# Fitting a helical minibinder to a DUF6036 domain

This site on a DUF6036 domain-containing protein poses a mixed chemical problem. Its strands, loops and helices place nonpolar side chains among charges and backbone polar groups, so a binder must cover greasy surface without stranding polar atoms away from water.

Target sequence: MALSRDDLILGLRQVVEYLRAAGEPGGIRIVGGAALSLRHFERGTTDDIDATVHPIEPAMQAAAEVAARNGWTTSWFNTAAAQFVPFAIAEWEPLYDDGEVSVWVASARMLLAMKLRASRPGRDDDDIANLLAICEVANSDDAGELYEEFYPGETLEPKAHRILNVIFAKGLPEIPEAPAAALI

Starting 64-residue minibinder: MEEEIERLHQEINSALFELETKFPKRMEASPNYGLALFFMSQFYKSGDPEYLEAALRALREIMR

All structures and outcomes here are computed, and none is measured. Every substitution is in the binder, and each mutant is built from and compared with the running best, initially the starting design, which has no reliable placement on the target.

## 1. Positions 12 and 59

Ile12→Ala with Leu59→Val ranks worse. Both trim nonpolar side chains, in helices 1 and 4 respectively, but neither design docks reliably, so contacts cannot explain the loss.

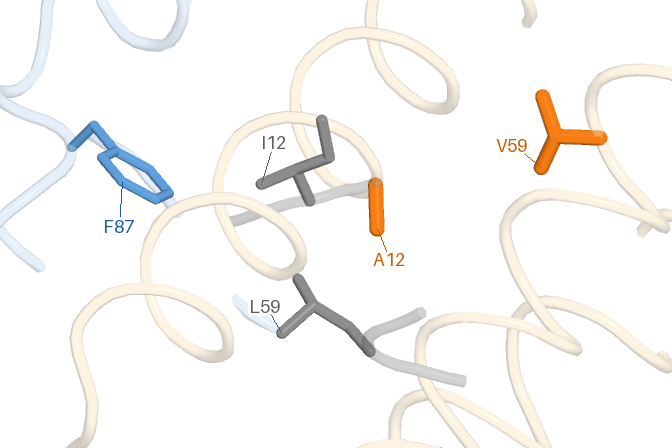
Ile12→Ala and Leu59→Val near target Phe87, with old side chains gray, new ones orange and target residues blue. These views use one predicted model apiece and draw its polar contacts as dashes; a bond that most other predictions lack is treated as absent in the text.

## 2. Positions 2 and 40

Glu2→Arg with Met40→His ranks about the same. Reversing a charge in helix 1 and adding a polar ring to helix 3 leaves the placement unresolved.

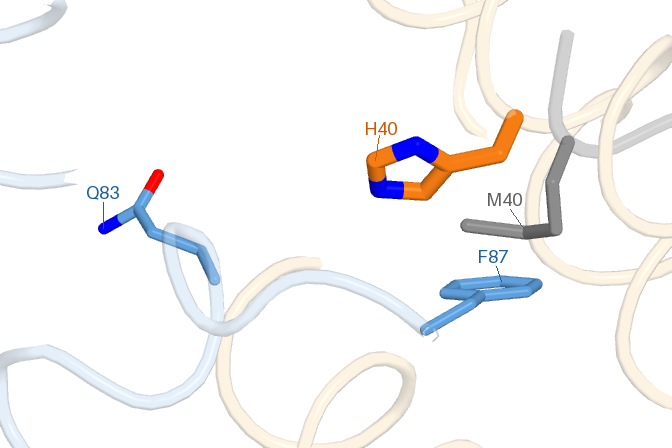
Met40→His with target Gln83 and Phe87.

## 3. Positions 6 and 59

Glu6→Tyr with Leu59→Gln comes out behind in the prediction. An acid becomes aromatic and a hydrophobe becomes polar, with no dependable interface to show which matters.

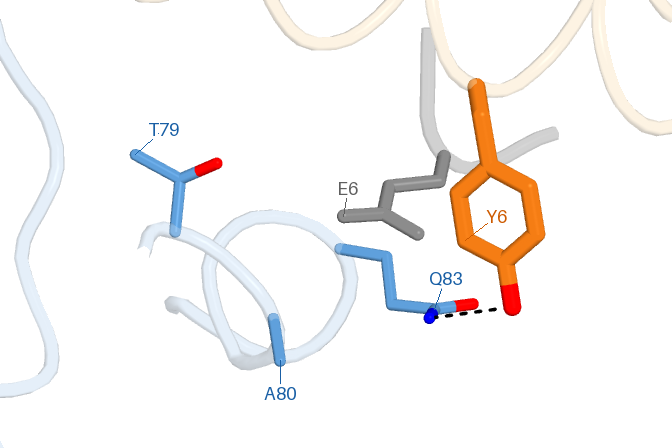
Glu6→Tyr with target Thr79, Ala80 and Gln83.

## 4. Positions 6 and 59

Glu6→Ser with Leu59→Phe is expected to reduce affinity. A small hydroxyl group in helix 1 and a ring in helix 4 leave the docking uncertain.

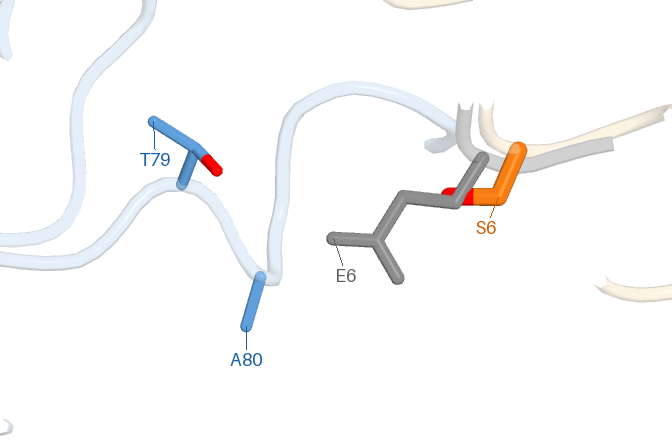
Glu6→Ser with target Thr79 and Ala80.

## 5. Position 59

Leu59→Tyr alone leaves the ranking essentially unchanged. The position appears to tolerate a ring, though the binder still finds no settled placement.

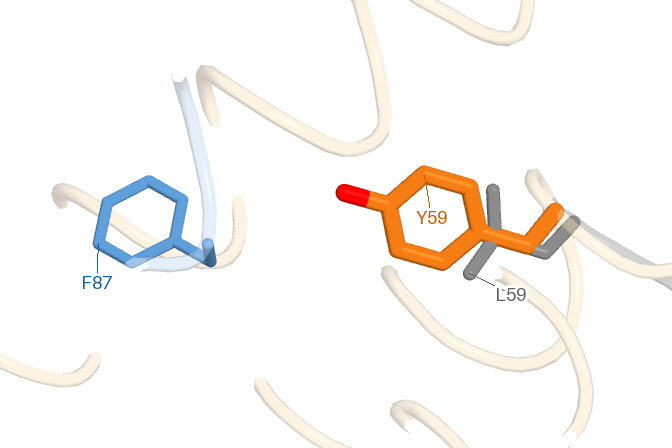
Leu59→Tyr with target Phe87.

## 6. Positions 36 and 37

With Ala36→Val and Leu37→Phe, the mutant ranks worse. Both add nonpolar bulk to helix 3, but the complex is too uncertain to reveal a cause.

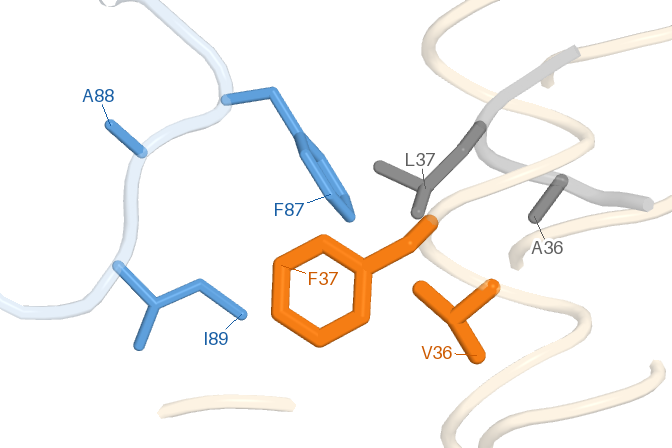
Ala36→Val and Leu37→Phe with target Phe87, Ala88 and Ile89.

## 7. Positions 17 and 37

Phe17→Gln with Leu37→Thr falls behind in the prediction. Helices 1 and 3 each lose nonpolar surface, again without trustworthy contacts to interpret. The starting design remains the running best.

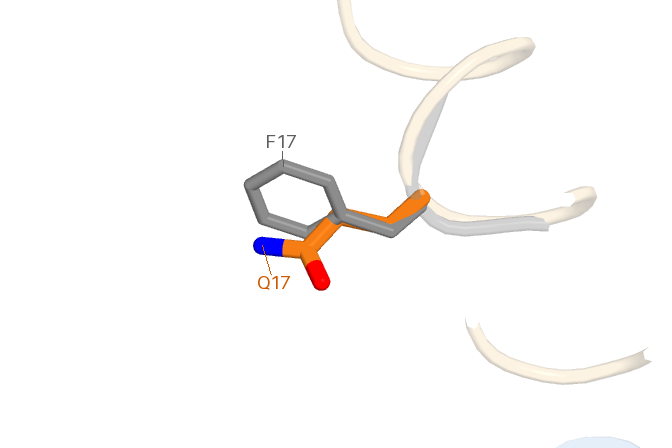
Phe17→Gln, with the old binder laid onto the new pose and no target residue close enough to draw.

## 8. Positions 6 and 37

Glu6→Ile with Leu37→Lys ranks far better and becomes the running best. A defined interface appears, with binder Ile6 against target Ala80 and binder Lys37 against target Phe87.

Isoleucine plausibly suits alanine's methyl group better than a carboxylate does, while lysine can lay its carbon chain along a ring and keep its charge in water. Neither substitution is tested alone, so the credit belongs to the pair.

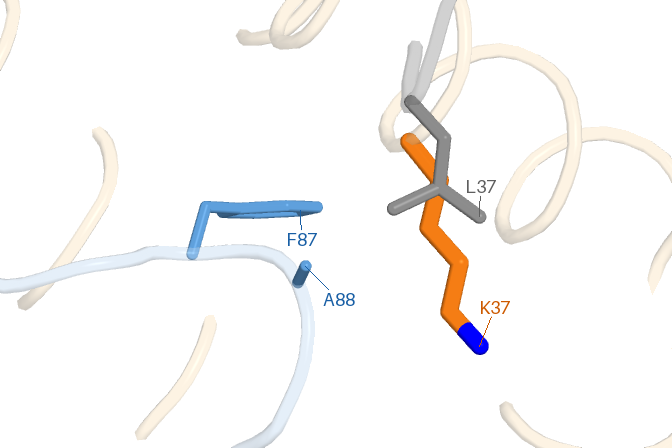
Leu37→Lys with target Phe87 and Ala88.

## 9. Positions 14 and 16

Ser14→Phe with Leu16→Thr, both in helix 1, is expected to reduce affinity sharply. Binder Ser14 hydrogen-bonds to target His54 and touches target Ile56, whereas phenylalanine merely rests against the histidine. Binder Thr16 still meets target Phe87 but offers less nonpolar surface than leucine.

Nearby, binder Phe17 leaves target Gly26 and Gly27 and meets target Trp104. The lost hydrogen bonds are a likely cost, although either substitution could contribute.

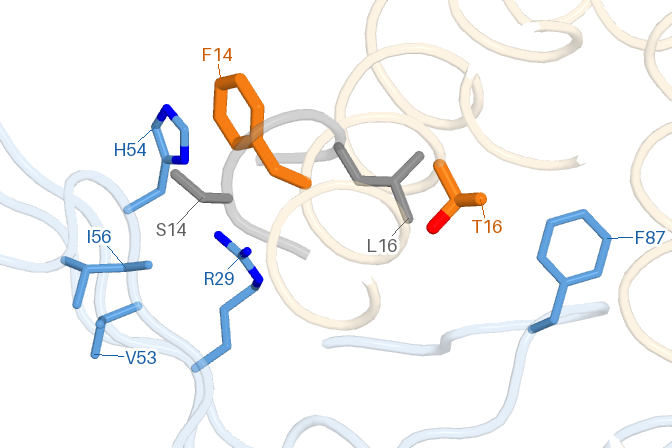
Ser14→Phe and Leu16→Thr with target Arg29, Val53, His54, Ile56 and Phe87.

## 10. Positions 12 and 37

Ile12→Tyr with Lys37→Thr comes out far behind in the prediction. Binder Ile12 touches target Phe87, but tyrosine finds no lasting partner. Binder Thr37 keeps contact with that ring, while binder Leu16 and Ala36 lose it. The pair seems to loosen the nonpolar cradle around the ring, and a new hydrogen bond from binder Ser14 to the backbone of target Val53 does not compensate.

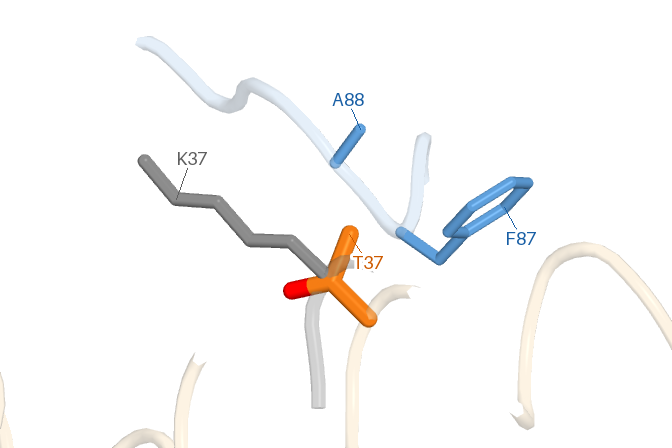
Lys37→Thr with target Phe87 and Ala88.

## 11. Position 44

Tyr44→Arg, in helix 3, is expected to enhance affinity and joins the running best. The tyrosine hydrogen-bonds to the backbone of target Phe87 and leans on target Pro152. Arginine trades these contacts for a salt bridge with target Glu154, suggesting that a long, positive side chain suits this acidic loop residue.

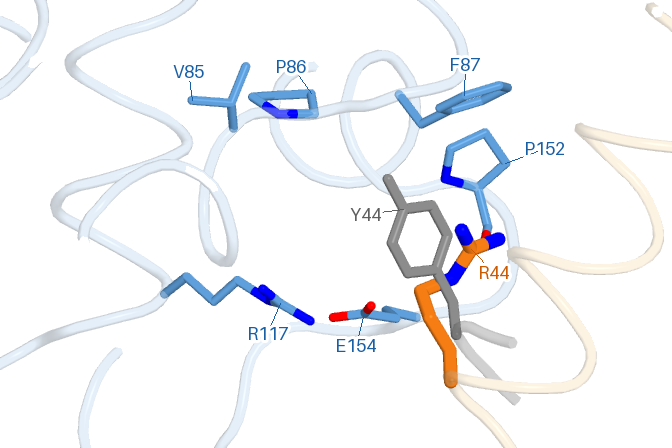
Tyr44→Arg with target residues including Phe87, Arg117, Pro152 and Glu154.

## 12. Positions 11 and 36

Glu11→Asp with Ala36→Leu ranks far worse. Binder Glu11 only grazes target Ile56, and binder Ala36 sits against target Phe87. Neither replacement holds a consistent contact.

The binder shifts, bringing its His9 and Asn13 to target Phe87. Its Ile6 leaves target Ala80, and its Gln10 loses a hydrogen bond to the backbone of target Thr79. Leucine may be too large for alanine's space, though the shortened acid could also matter.

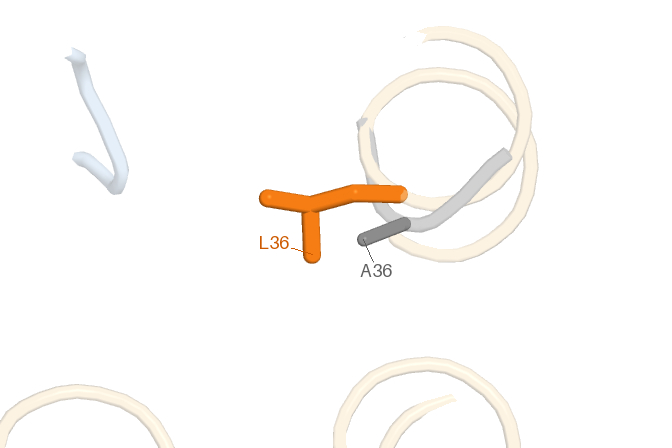
Ala36→Leu, with the old binder laid onto the new pose and no target residue near enough to draw.

## 13. Position 17

Phe17→Tyr ranks worse. The phenylalanine lies across target Gly26, Gly27, Arg29 and His54. Tyrosine gains a hydrogen bond to target Ser102 but loses target Gly26. Glycines leave strand backbone open to a flat ring, and the new bond may not repay the cost of disturbing that fit and stripping water from a hydroxyl.

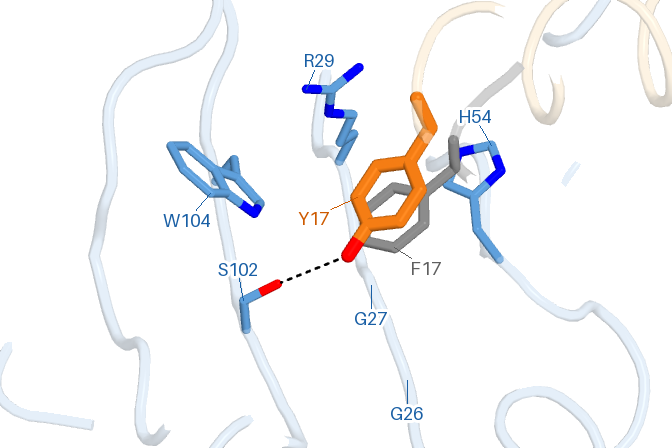
Phe17→Tyr with target Gly26, Gly27, Arg29, His54, Ser102 and Trp104.

## 14. Positions 17 and 59

Phe17→Asp with Leu59→Tyr puts the mutant far behind in the prediction. Beforehand, binder Phe17 covers the target's strands and binder Leu59 touches target Phe87. Afterwards, the binder cannot be placed reliably.

Swapping a ring for a small charge is the likelier cause, since Leu59→Tyr alone is neutral in mutant 5. That comparison lacks a defined interface, however, so it is weak evidence.

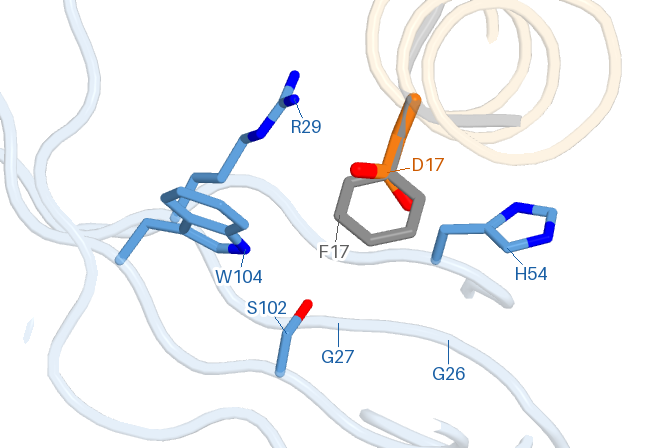
Phe17→Asp, with the mutant laid onto the earlier design's pose beside target Gly26, Gly27, Arg29, His54, Ser102 and Trp104.

## 15. Positions 40 and 44

Met40→Leu with Arg44→Lys comes out about level and is not carried forward. Leucine, like methionine, touches target Phe87. Lysine lacks the salt bridge to target Glu154 and sits near the positive target Arg117. Binder Leu16, Tyr33 and Lys37 lose contact with target Phe87, while binder His9 gains it. These contacts do not explain why the ranking holds, and they caution against treating the salt bridge as essential.

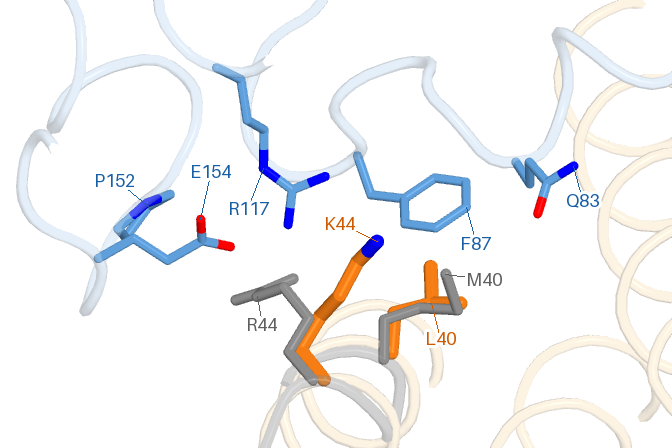
Met40→Leu and Arg44→Lys with target Gln83, Phe87, Arg117, Pro152 and Glu154.

## 16. Positions 13 and 40

Asn13→Phe with Met40→Phe comes out ahead in the prediction, and both are kept. Binder Asn13 touches target Thr52 and hydrogen-bonds to the backbone of target Ala82. Phenylalanine gives up that bond but spans target Thr52, Val85, Pro86 and Phe87, while binder Phe40 retains methionine's contact with target Phe87.

Binder Ile6 also gains target Gln83, and binder Arg44 gains target Tyr151. Broader coverage of the nonpolar loop probably helps, though neither substitution is isolated.

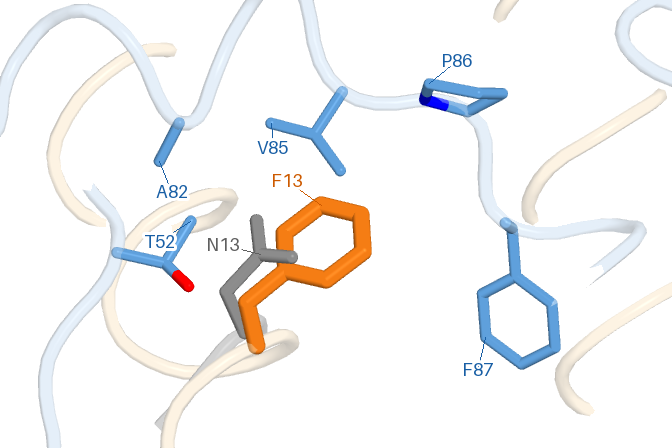
Asn13→Phe with target Thr52, Ala82, Val85, Pro86 and Phe87.

## What this target wants from a binder

Mutant 16 is the overall best, carrying Glu6→Ile, Asn13→Phe, Leu37→Lys, Met40→Phe and Tyr44→Arg. It ranks far better than the start and has a confidently predicted interface.

Final sequence: MEEEIIRLHQEIFSALFELETKFPKRMEASPNYGLAKFFFSQFRKSGDPEYLEAALRALREIMR

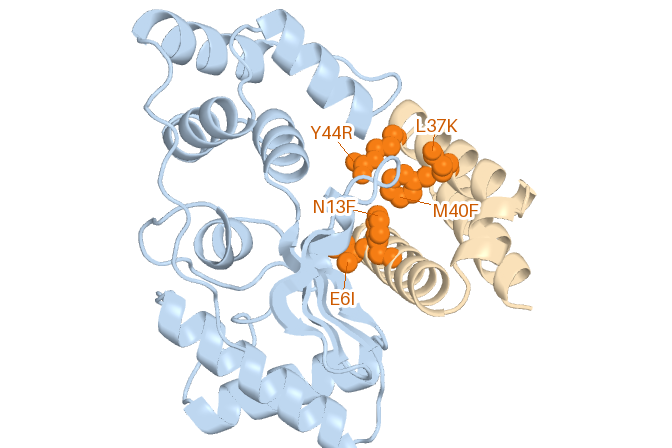
The whole final complex, with the target pale blue, the binder pale orange and side chains that differ from the start as orange spheres.

The predictions favor a largely nonpolar cradle around target Phe87, built from binder Phe13, Leu16, Tyr33, a small Ala36, a long Lys37 and Phe40. On the target's strands, they favor a plain aromatic ring at binder position 17 and a small hydrogen-bonding residue at 14, facing target His54. Binder Glu20 adds a salt bridge to target Arg29.

Along the target's helix, the favored design sets a nonpolar binder Ile6 against target Ala80 and Gln83, with binder His9 alongside and binder Gln10 hydrogen-bonding to target Thr79. Arginine is preferred to tyrosine at binder position 44, though the reason is uncertain: the final model places it against target Tyr151 and near target Arg117, without the earlier salt bridge.

The predictions disfavor polar replacements for binder Phe17. On the weaker evidence of paired substitutions, they also disfavor added bulk at binder positions 12, 14 and 36, and threonine at 16 or 37.